The target was a ParE-like toxin domain-containing protein from a Dehalococcoidia bacterium, with the sequence: MKSRTEARFWRAVDRLTPEVRRRAGIAFRQFSEDPSTRSLEFKKVGEPSLCSVRVTDAVRALGYLEGDTITWFWIGLHDEYIRRIRTS

The starting binder was a nanobody, numbered sequentially along its chain: QVQLQESGGGLVQAGGSLRLSCAASGTDLDGMIRGWYRQAPGKEREFVATIYPAGSTEYADSVKGRFTISRDNAKNTVYLQMNSLKPEDTAVYYCAVLDFFAGRWLYWGQGTQVTVSS

Structure prediction before any mutation:
């Protein structure tokens, strides 16, 4: 599984605290090694290709899966994540 | 292949300043995390500073308030401004590029020596 990013993903990362950024790095490393890791809760959540992973209890990331590549475009708080997956 | 070249090291008295540069060639690193590490003789390499693609920075506690990391994407270069230098800052300074998703540093420079005399 390969990861790519949009510029807006990095702007979302900038809004996180350093602690949450460190936890995100751990989660994404684990995702690269084994996407099926239970704590990641990797799953499709809307549109044919919209997927999510769990970074912390409060933080989720969203990307589009095409082939073996996910393009991450957002990371943020669970409440905004819920709103985003409802409207997609 | 990406090559990283540090410059700007040297000998400076305690309380002085130096500015390190790390120029990259081979590919555009605008979307990559860039960082600085240092290693004193007989010690483990330690984290100094990181700059994220959108501009956020992180620092080791030992350098906060004294060191500033910055980047110039047009020149594919990162900088480390080091102020109020202490003898404890004496080390070889390495720049690096981090793959956020693989969780490891992909590329390392050859290092530049910084020596702070008392």
């Amino acid at each position: 599984m390969k990861s790519r990013t949009e510029a807006r993903f990095w702007r979302a990362v900038d809004r996180l605290t350093p602690e949450v950024r460190r936890r995100a790095g751990i989660a994404f490393r684990q995702f690269s090694e084994d996407p099926s890791t239970r704590s990641l809760e990797f799953k499709k959540v809307g549109e044919p290709s919209l997927c999510s992973v769990r970074v912390t209890d409060a933080v989720r990331a969203l990307g589009y899966l095409e082939g073996d590549t996910i393009t991450w475009f957002w990371i943020g708080l669970h409440d905004e994540y819920i709103r985003r997956i409802r409207t997609s | 292949q990406v090559q990283l070249q540090e410059s700007g090291g040297g000998l400076v008295q305690a309380g002085g300043s130096l500015r390190l540069s790390c120029a990259a060639s081979g590919t555009d690193l605008d979307g990559m995390i860039r960082g600085w590490y240092r290693q004193a003789p007989g010690k483990e390499r330690e984290f100094v500073a990181t700059i994220y693609p959108a501009g956020s920075t992180e620092y080791a506690d030992s350098v906060k308030g004294r060191f500033t990391i910055s980047r110039d994407n047009a020149k594919n270069t990162v900088y480390l401004q080091m102020n109020s230098l202490k003898p404890e800052d004496t080390a070889v300074y390495y720049c690096a590029v981090l793959d956020f998703f693989a969780g490891r540093w992909l590329y390392w420079g050859q290092g530049t020596q910084v020596t702070v005399s008392s």

All structures and binding outcomes described here were computational predictions, and none was measured experimentally.

The first candidate carried Ser56Arg in the binder's CDR2 and was less likely to bind than the starting design, by the model. Serine had hydrogen-bonded to target Asp14 and Arg21, with a backbone hydrogen bond to Asp14 as well. Arginine lay against both residues without these bonds and brought its positive charge close to Arg21, which probably repelled it. The starting design remained the incumbent, the best so far and the basis for the next candidate.

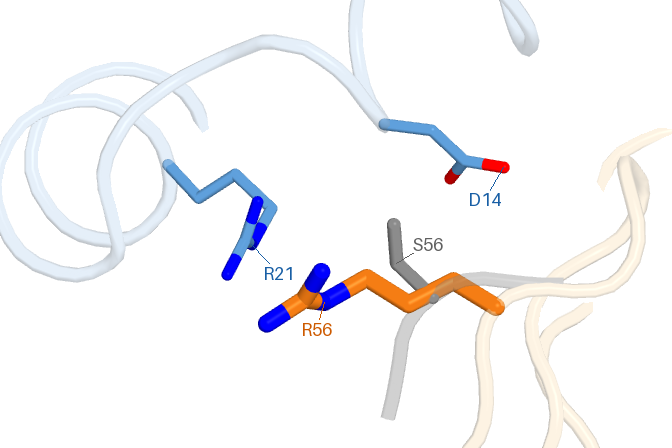
Ser56Arg is shown beside target Asp14 and Arg21, with the old side chain in gray, the new one in orange and target residues in blue. Here and below, any dashes link polar atoms that lie close in one sampled model; the description keeps to bonds found in a majority of the models.

Phe100Ile, in CDR3, gave a predicted loss. The phenylalanine had rested on a helical surface formed by target Phe9, Trp10, Ala24, Gly25 and Phe28, whereas the mutant could not be placed reliably. A smaller, branched side chain may have been unable to cover this nonpolar patch as a flat ring did.

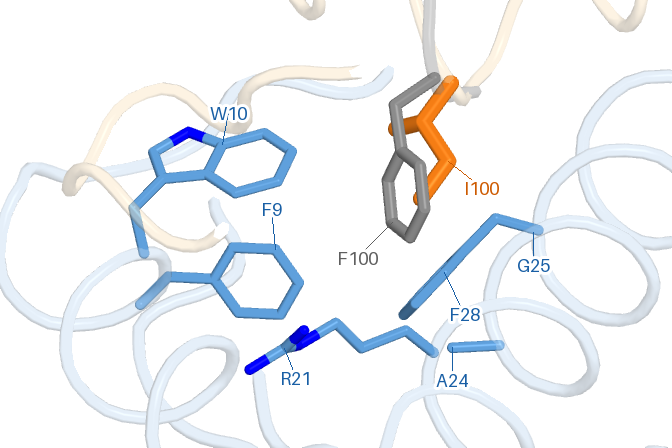
Phe100Ile is shown among target Phe9, Trp10, Arg21, Ala24, Gly25 and Phe28.

Ile33Leu, in CDR1, produced a predicted gain and became the incumbent. Both side chains packed against target Trp10, but with leucine present, binder Phe101 also reached that tryptophan. Moving the branch point one carbon outward may have let the nonpolar groups settle more closely around the indole ring.

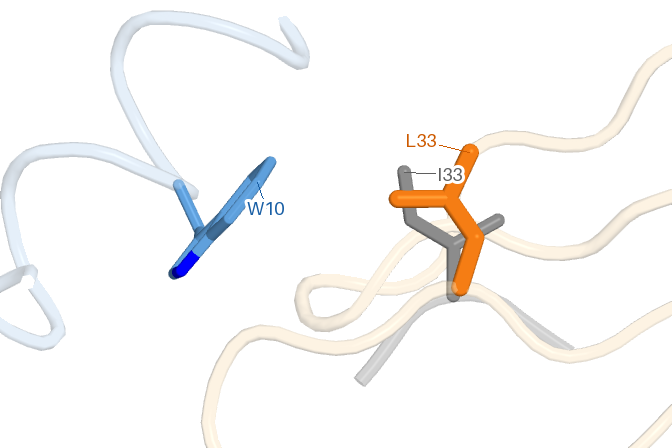
Ile33Leu is shown next to target Trp10.

Combining Gly31Trp in CDR1 with Tyr52Ala and Ser56Asn in CDR2 brought a large predicted loss. In the incumbent, Gly31 had grazed target Thr5 and Trp10, Tyr52 had lain against target Trp10, Val13 and Arg21, and Ser56 had bonded to target Asp14 and Arg21. No dependable complex emerged, and the effects of added bulk, a removed ring and an altered polar group could not be separated.

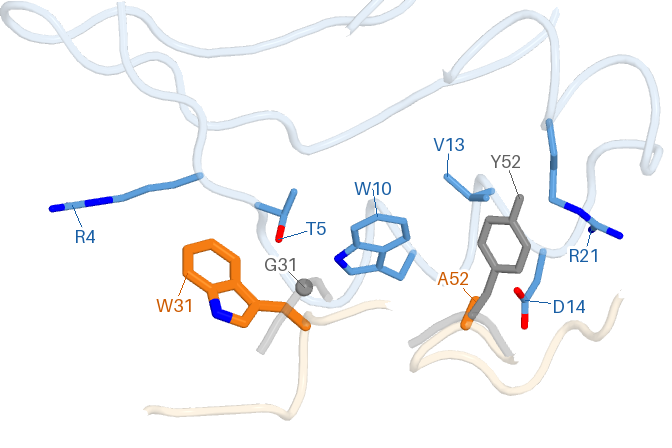
Gly31Trp and Tyr52Ala are superimposed on the earlier design's pose, near target Arg4, Thr5, Trp10, Val13, Asp14 and Arg21.

Pro53Gln, in CDR2, left predicted binding about the same, and the incumbent was retained. Glutamine kept proline's packing against target Trp10 and added a hydrogen bond to it. Elsewhere, binder Asp30 bonded to target Thr5, binder Ala54 met target Asp14, and the backbones of binder Phe101 and target Arg29 formed a hydrogen bond. These additions brought no evident advantage.

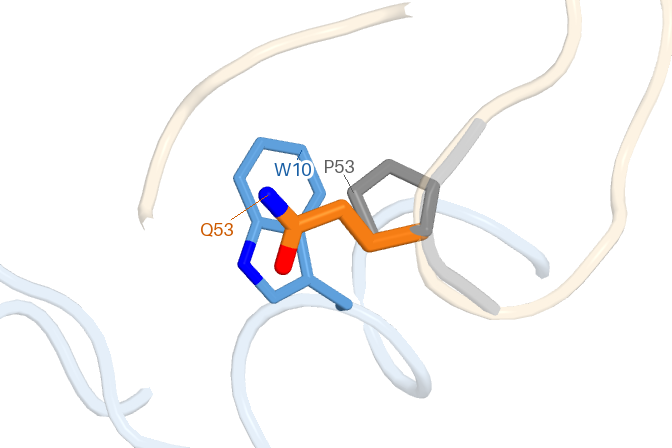
Pro53Gln is shown with target Trp10.

With Pro53Arg, the model found the binder about as likely to bind as the incumbent, so proline stayed. Arginine likewise leaned on target Trp10, while binder Asp30 gained hydrogen bonds to target Thr5, including its backbone. The long aliphatic stem of arginine plausibly stood in for the proline ring.

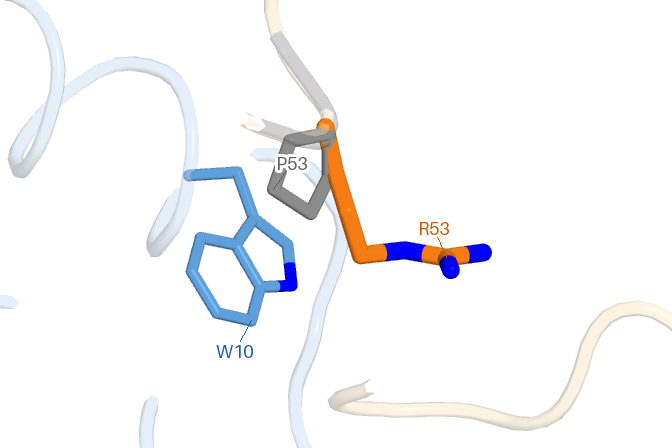
Pro53Arg is shown alongside target Trp10.

A candidate bearing Gly31Ser, Thr57Ala and Phe101Pro, one in each CDR, was far less likely to bind, by the model. Phe101 had contacted target Ser3, Thr5, Phe9, Trp10, Phe28 and Trp72, of which proline kept only Thr5 and Trp72, and the backbone hydrogen bond to target Ser32 passed to binder Ala102. Position 31 remained marginal, and position 57 lost its faint contact with target Arg21. Binder Ala54 also shifted from target Arg11 to Asp14, while binder Ser56 lost its packing and backbone bond with Asp14. Removal of the ring was the likeliest cause, although this candidate did not isolate it.

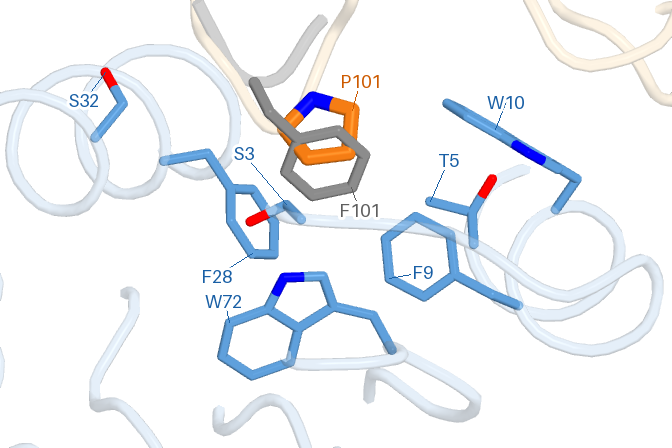
Phe101Pro is shown among target Ser3, Thr5, Phe9, Trp10, Phe28, Ser32 and Trp72.

Tyr52His, in CDR2, led to a large predicted loss. Tyrosine had spanned target Trp10, Val13 and Arg21, but the histidine variant had no well-defined binding arrangement. Although also aromatic, imidazole is smaller and more polar, and it probably suited this surface poorly.

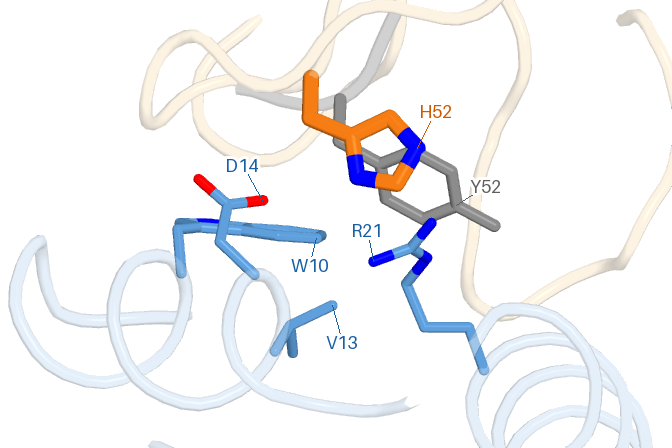
Tyr52His is shown near target Trp10, Val13, Asp14 and Arg21.

Pro53Asp made the binder much less likely to bind, according to the model. Aspartate preserved the packing against target Trp10, hydrogen-bonded to it and produced the same additional contacts as glutamine had, so contacts did not explain the difference. One possibility was that a negative charge was costly to bury here, or unwelcome on a loop facing target Asp14.

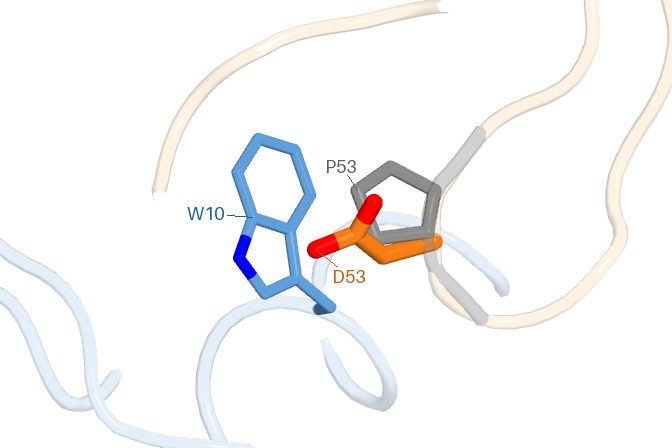
Pro53Asp is shown beside target Trp10.

The reversion Leu33Ile, together with Tyr52Phe and Ala54Gly in CDR2, resulted in a predicted loss. Isoleucine made no consistent contact, and phenylalanine kept target Val13 and Arg21 but not Trp10. Glycine only brushed target Trp10 and Asp14, where alanine had packed against Trp10 and Arg11. A general loosening around the tryptophan was a reasonable explanation, though no single mutation could be blamed.

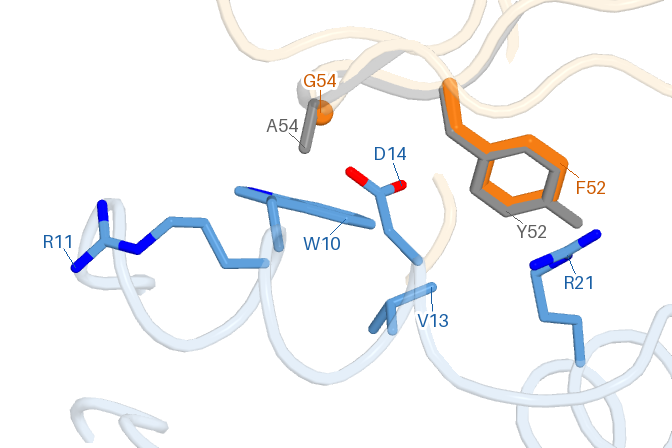
Tyr52Phe and Ala54Gly are shown with target Trp10, Arg11, Val13, Asp14 and Arg21.

Phe101Ala, in CDR3, caused a large predicted loss. The phenyl ring had bridged target Ser3, Thr5 and Trp72 on the strands and Phe9, Trp10 and Phe28 on the helices, and without it the binder's position was uncertain. A methyl group presumably could not fill this aromatic-rich site.

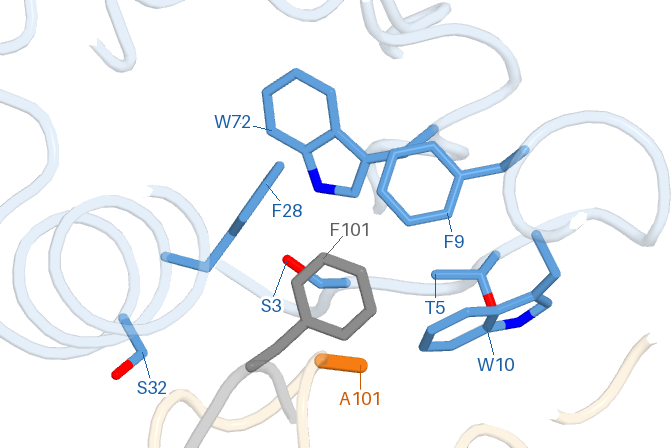
Phe101Ala is shown amid target Ser3, Thr5, Phe9, Trp10, Phe28, Ser32 and Trp72.

When Pro53Tyr and Glu58Lys in CDR2 were joined by Ala102Thr in CDR3, the model judged binding far less likely. Pro53 had contacted target Trp10, Glu58 had rested on target Pro18 and formed a salt bridge with Arg21, and Ala102 had skimmed target Arg29 and Ser32. The new complex could not be modelled with confidence. Charge reversal beside Arg21 was a plausible contributor, but either of the other mutations could also have mattered.

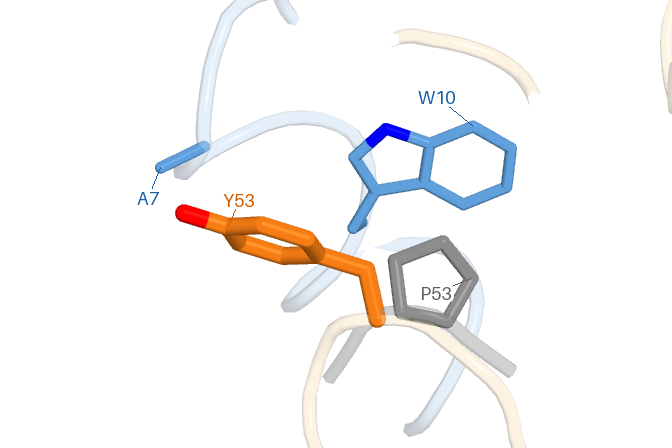
Pro53Tyr is shown near target Ala7 and Trp10.

Tyr52Arg gave a large predicted loss. No reliable arrangement replaced the tyrosine's contacts with target Trp10, Val13 and Arg21. Exchanging a rigid ring for a flexible cation probably sacrificed packing and risked repulsion from the target's arginine.

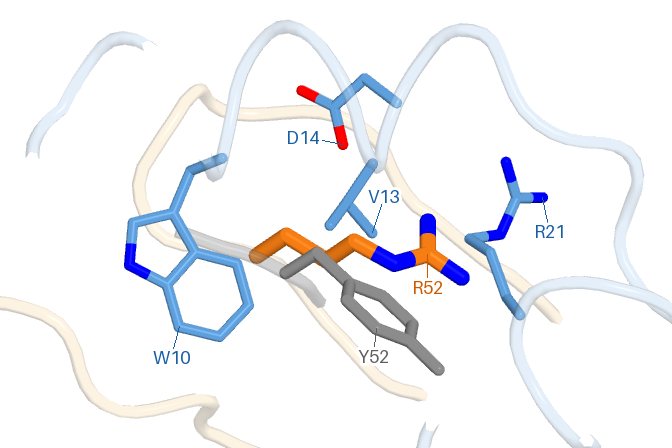
Tyr52Arg is shown beside target Trp10, Val13, Asp14 and Arg21.

The CDR1 mutation Leu33Thr left the binder far less likely to bind, by the model. Unlike leucine, the shorter and more polar threonine had no stable contact with target Trp10. Binder Tyr52 also lost target Trp10 and Val13, and binder Ala54 moved from target Arg11 to Asp14, suggesting that leucine helped to seat CDR2 as well.

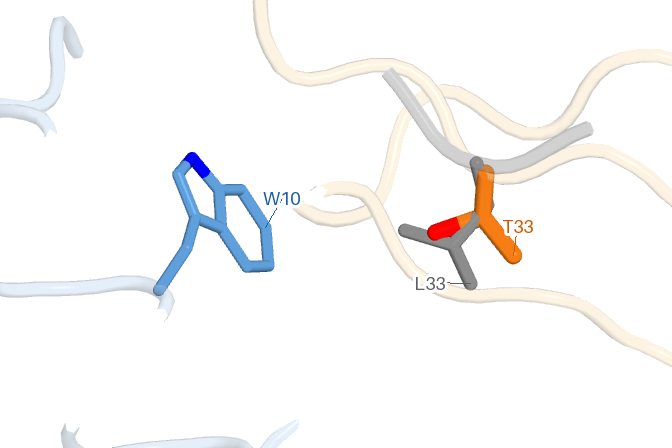
Leu33Thr is shown with target Trp10.

Tyr52Phe on its own made no appreciable predicted difference, and the incumbent kept its tyrosine. Phenylalanine reproduced the packing against target Trp10, Val13 and Arg21, implying that the six-membered ring mattered and the hydroxyl was dispensable. The earlier predicted loss involving this mutation therefore probably depended on Leu33Ile, Ala54Gly or the combination.

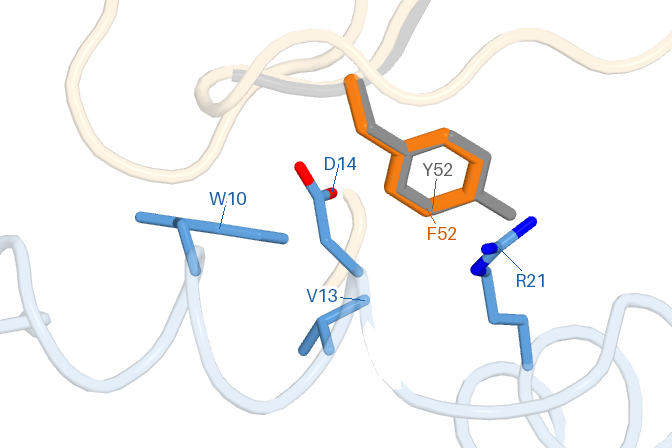
Tyr52Phe is shown alongside target Trp10, Val13, Asp14 and Arg21.

For Tyr52Lys, the outcome was a large predicted loss. As with arginine, the binder could not be positioned convincingly once the ring over target Trp10, Val13 and Arg21 was gone. Lysine's methylene chain was apparently a poor substitute, and its charge may have added a penalty.

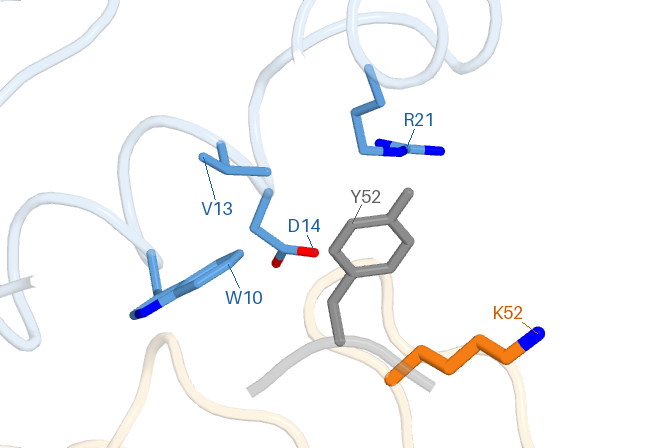
Tyr52Lys is shown with target Trp10, Val13, Asp14 and Arg21.

Phe101Ser, in CDR3, made binding much less likely in the model. The mutant yielded no trustworthy complex, whereas phenylalanine had nestled among target Phe9, Trp10, Phe28 and Trp72. Small polar and small nonpolar replacements had thus fared alike, pointing to a need for hydrophobic bulk.

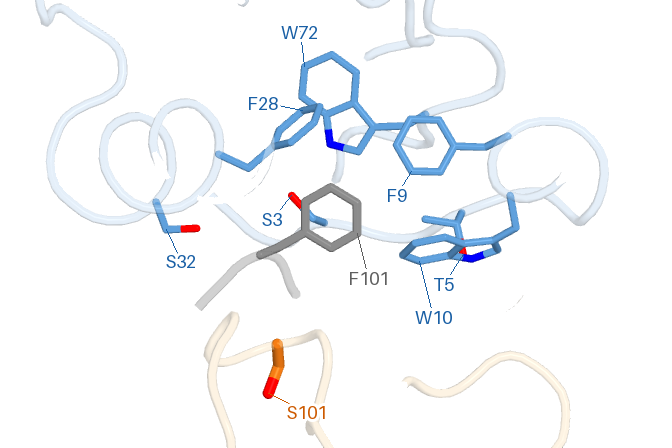
Phe101Ser is superimposed on the earlier design's pose, among target Ser3, Thr5, Phe9, Trp10, Phe28, Ser32 and Trp72.

Ser56Ala, in CDR2, gave a large predicted gain and joined Ile33Leu in the incumbent. Alanine retained the backbone hydrogen bond and packing with target Asp14, but gave up the hydroxyl's bonds to Asp14 and Arg21. No new contact accounted for the improvement. Those bonds may not have repaid the cost of stripping water from the hydroxyl, a cost that alanine avoided without adding the bulk or charge of arginine.

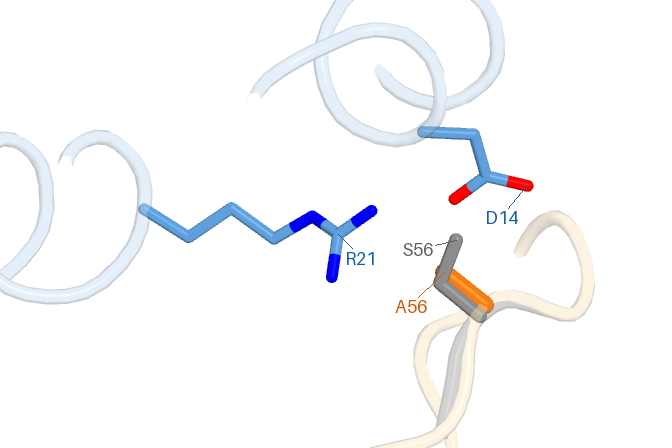
Ser56Ala is shown next to target Asp14 and Arg21.

Gly31Ser, Thr57Ala and Trp105Ile, spread across the three CDRs, together produced a predicted gain and were all retained. Ser31 hydrogen-bonded to target Thr5, where glycine had only grazed Trp10. Ala57 lost threonine's slight contact with target Arg21, and neither residue at position 105 consistently touched the target. The new bond might have helped, but no mutation was isolated. The acceptance of Gly31Ser and Thr57Ala here also supported the suspicion that Phe101Pro had undermined their earlier combination.

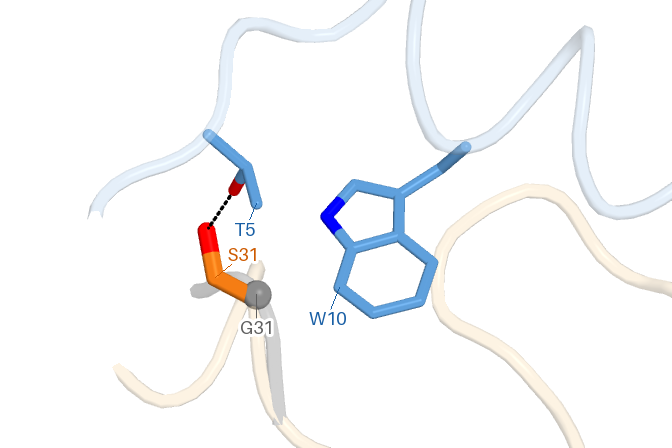
Gly31Ser is shown near target Thr5 and Trp10.

The best design overall thus carried Gly31Ser, Ile33Leu, Ser56Ala, Thr57Ala and Trp105Ile. It had a confidently predicted interface and was far more likely to bind than the starting nanobody, by the model. Its sequence was: QVQLQESGGGLVQAGGSLRLSCAASGTDLDSMLRGWYRQAPGKEREFVATIYPAGAAEYADSVKGRFTISRDNAKNTVYLQMNSLKPEDTAVYYCAVLDFFAGRILYWGQGTQVTVSS

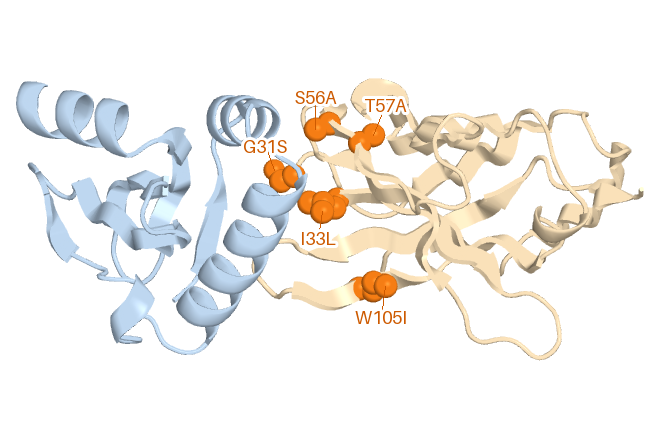
The whole final complex is shown with the target in pale blue, the binder in pale orange and the side chains that differ from the start as orange spheres.

Taken together, the predictions favored a binder that surrounded target Trp10 and its neighbors with well-fitting nonpolar side chains. In CDR3, this meant phenylalanine at both 100 and 101, the first covering the helical surface around target Ala24, Gly25 and Phe28, and the second reaching across to the strand residues Ser3, Thr5 and Trp72. Binder position 33 was best served by leucine, ahead of the β-branched isoleucine and threonine, and position 52 by tyrosine or phenylalanine.

Near target Asp14 and Arg21, the model preferred a small, nonpolar alanine at binder position 56, with Gly55 and Ala56 engaging Asp14 through backbone hydrogen bonds. The best design also kept Ala54 against target Trp10 and Arg11, paired Glu58 with target Arg21 and bonded Ser31 to target Thr5, although none of these positions was varied alone. Binder position 53 accepted proline, glutamine or arginine about equally.

The changes to avoid, on these predictions, were shrinking either CDR3 phenylalanine and introducing threonine at 33, histidine, arginine or lysine at 52, aspartate at 53 or arginine at 56. Additional hydrogen bonds were an unreliable guide to predicted binding, which appeared to depend more on preserving the aromatic packing and keeping unsuitable charges out of CDR2.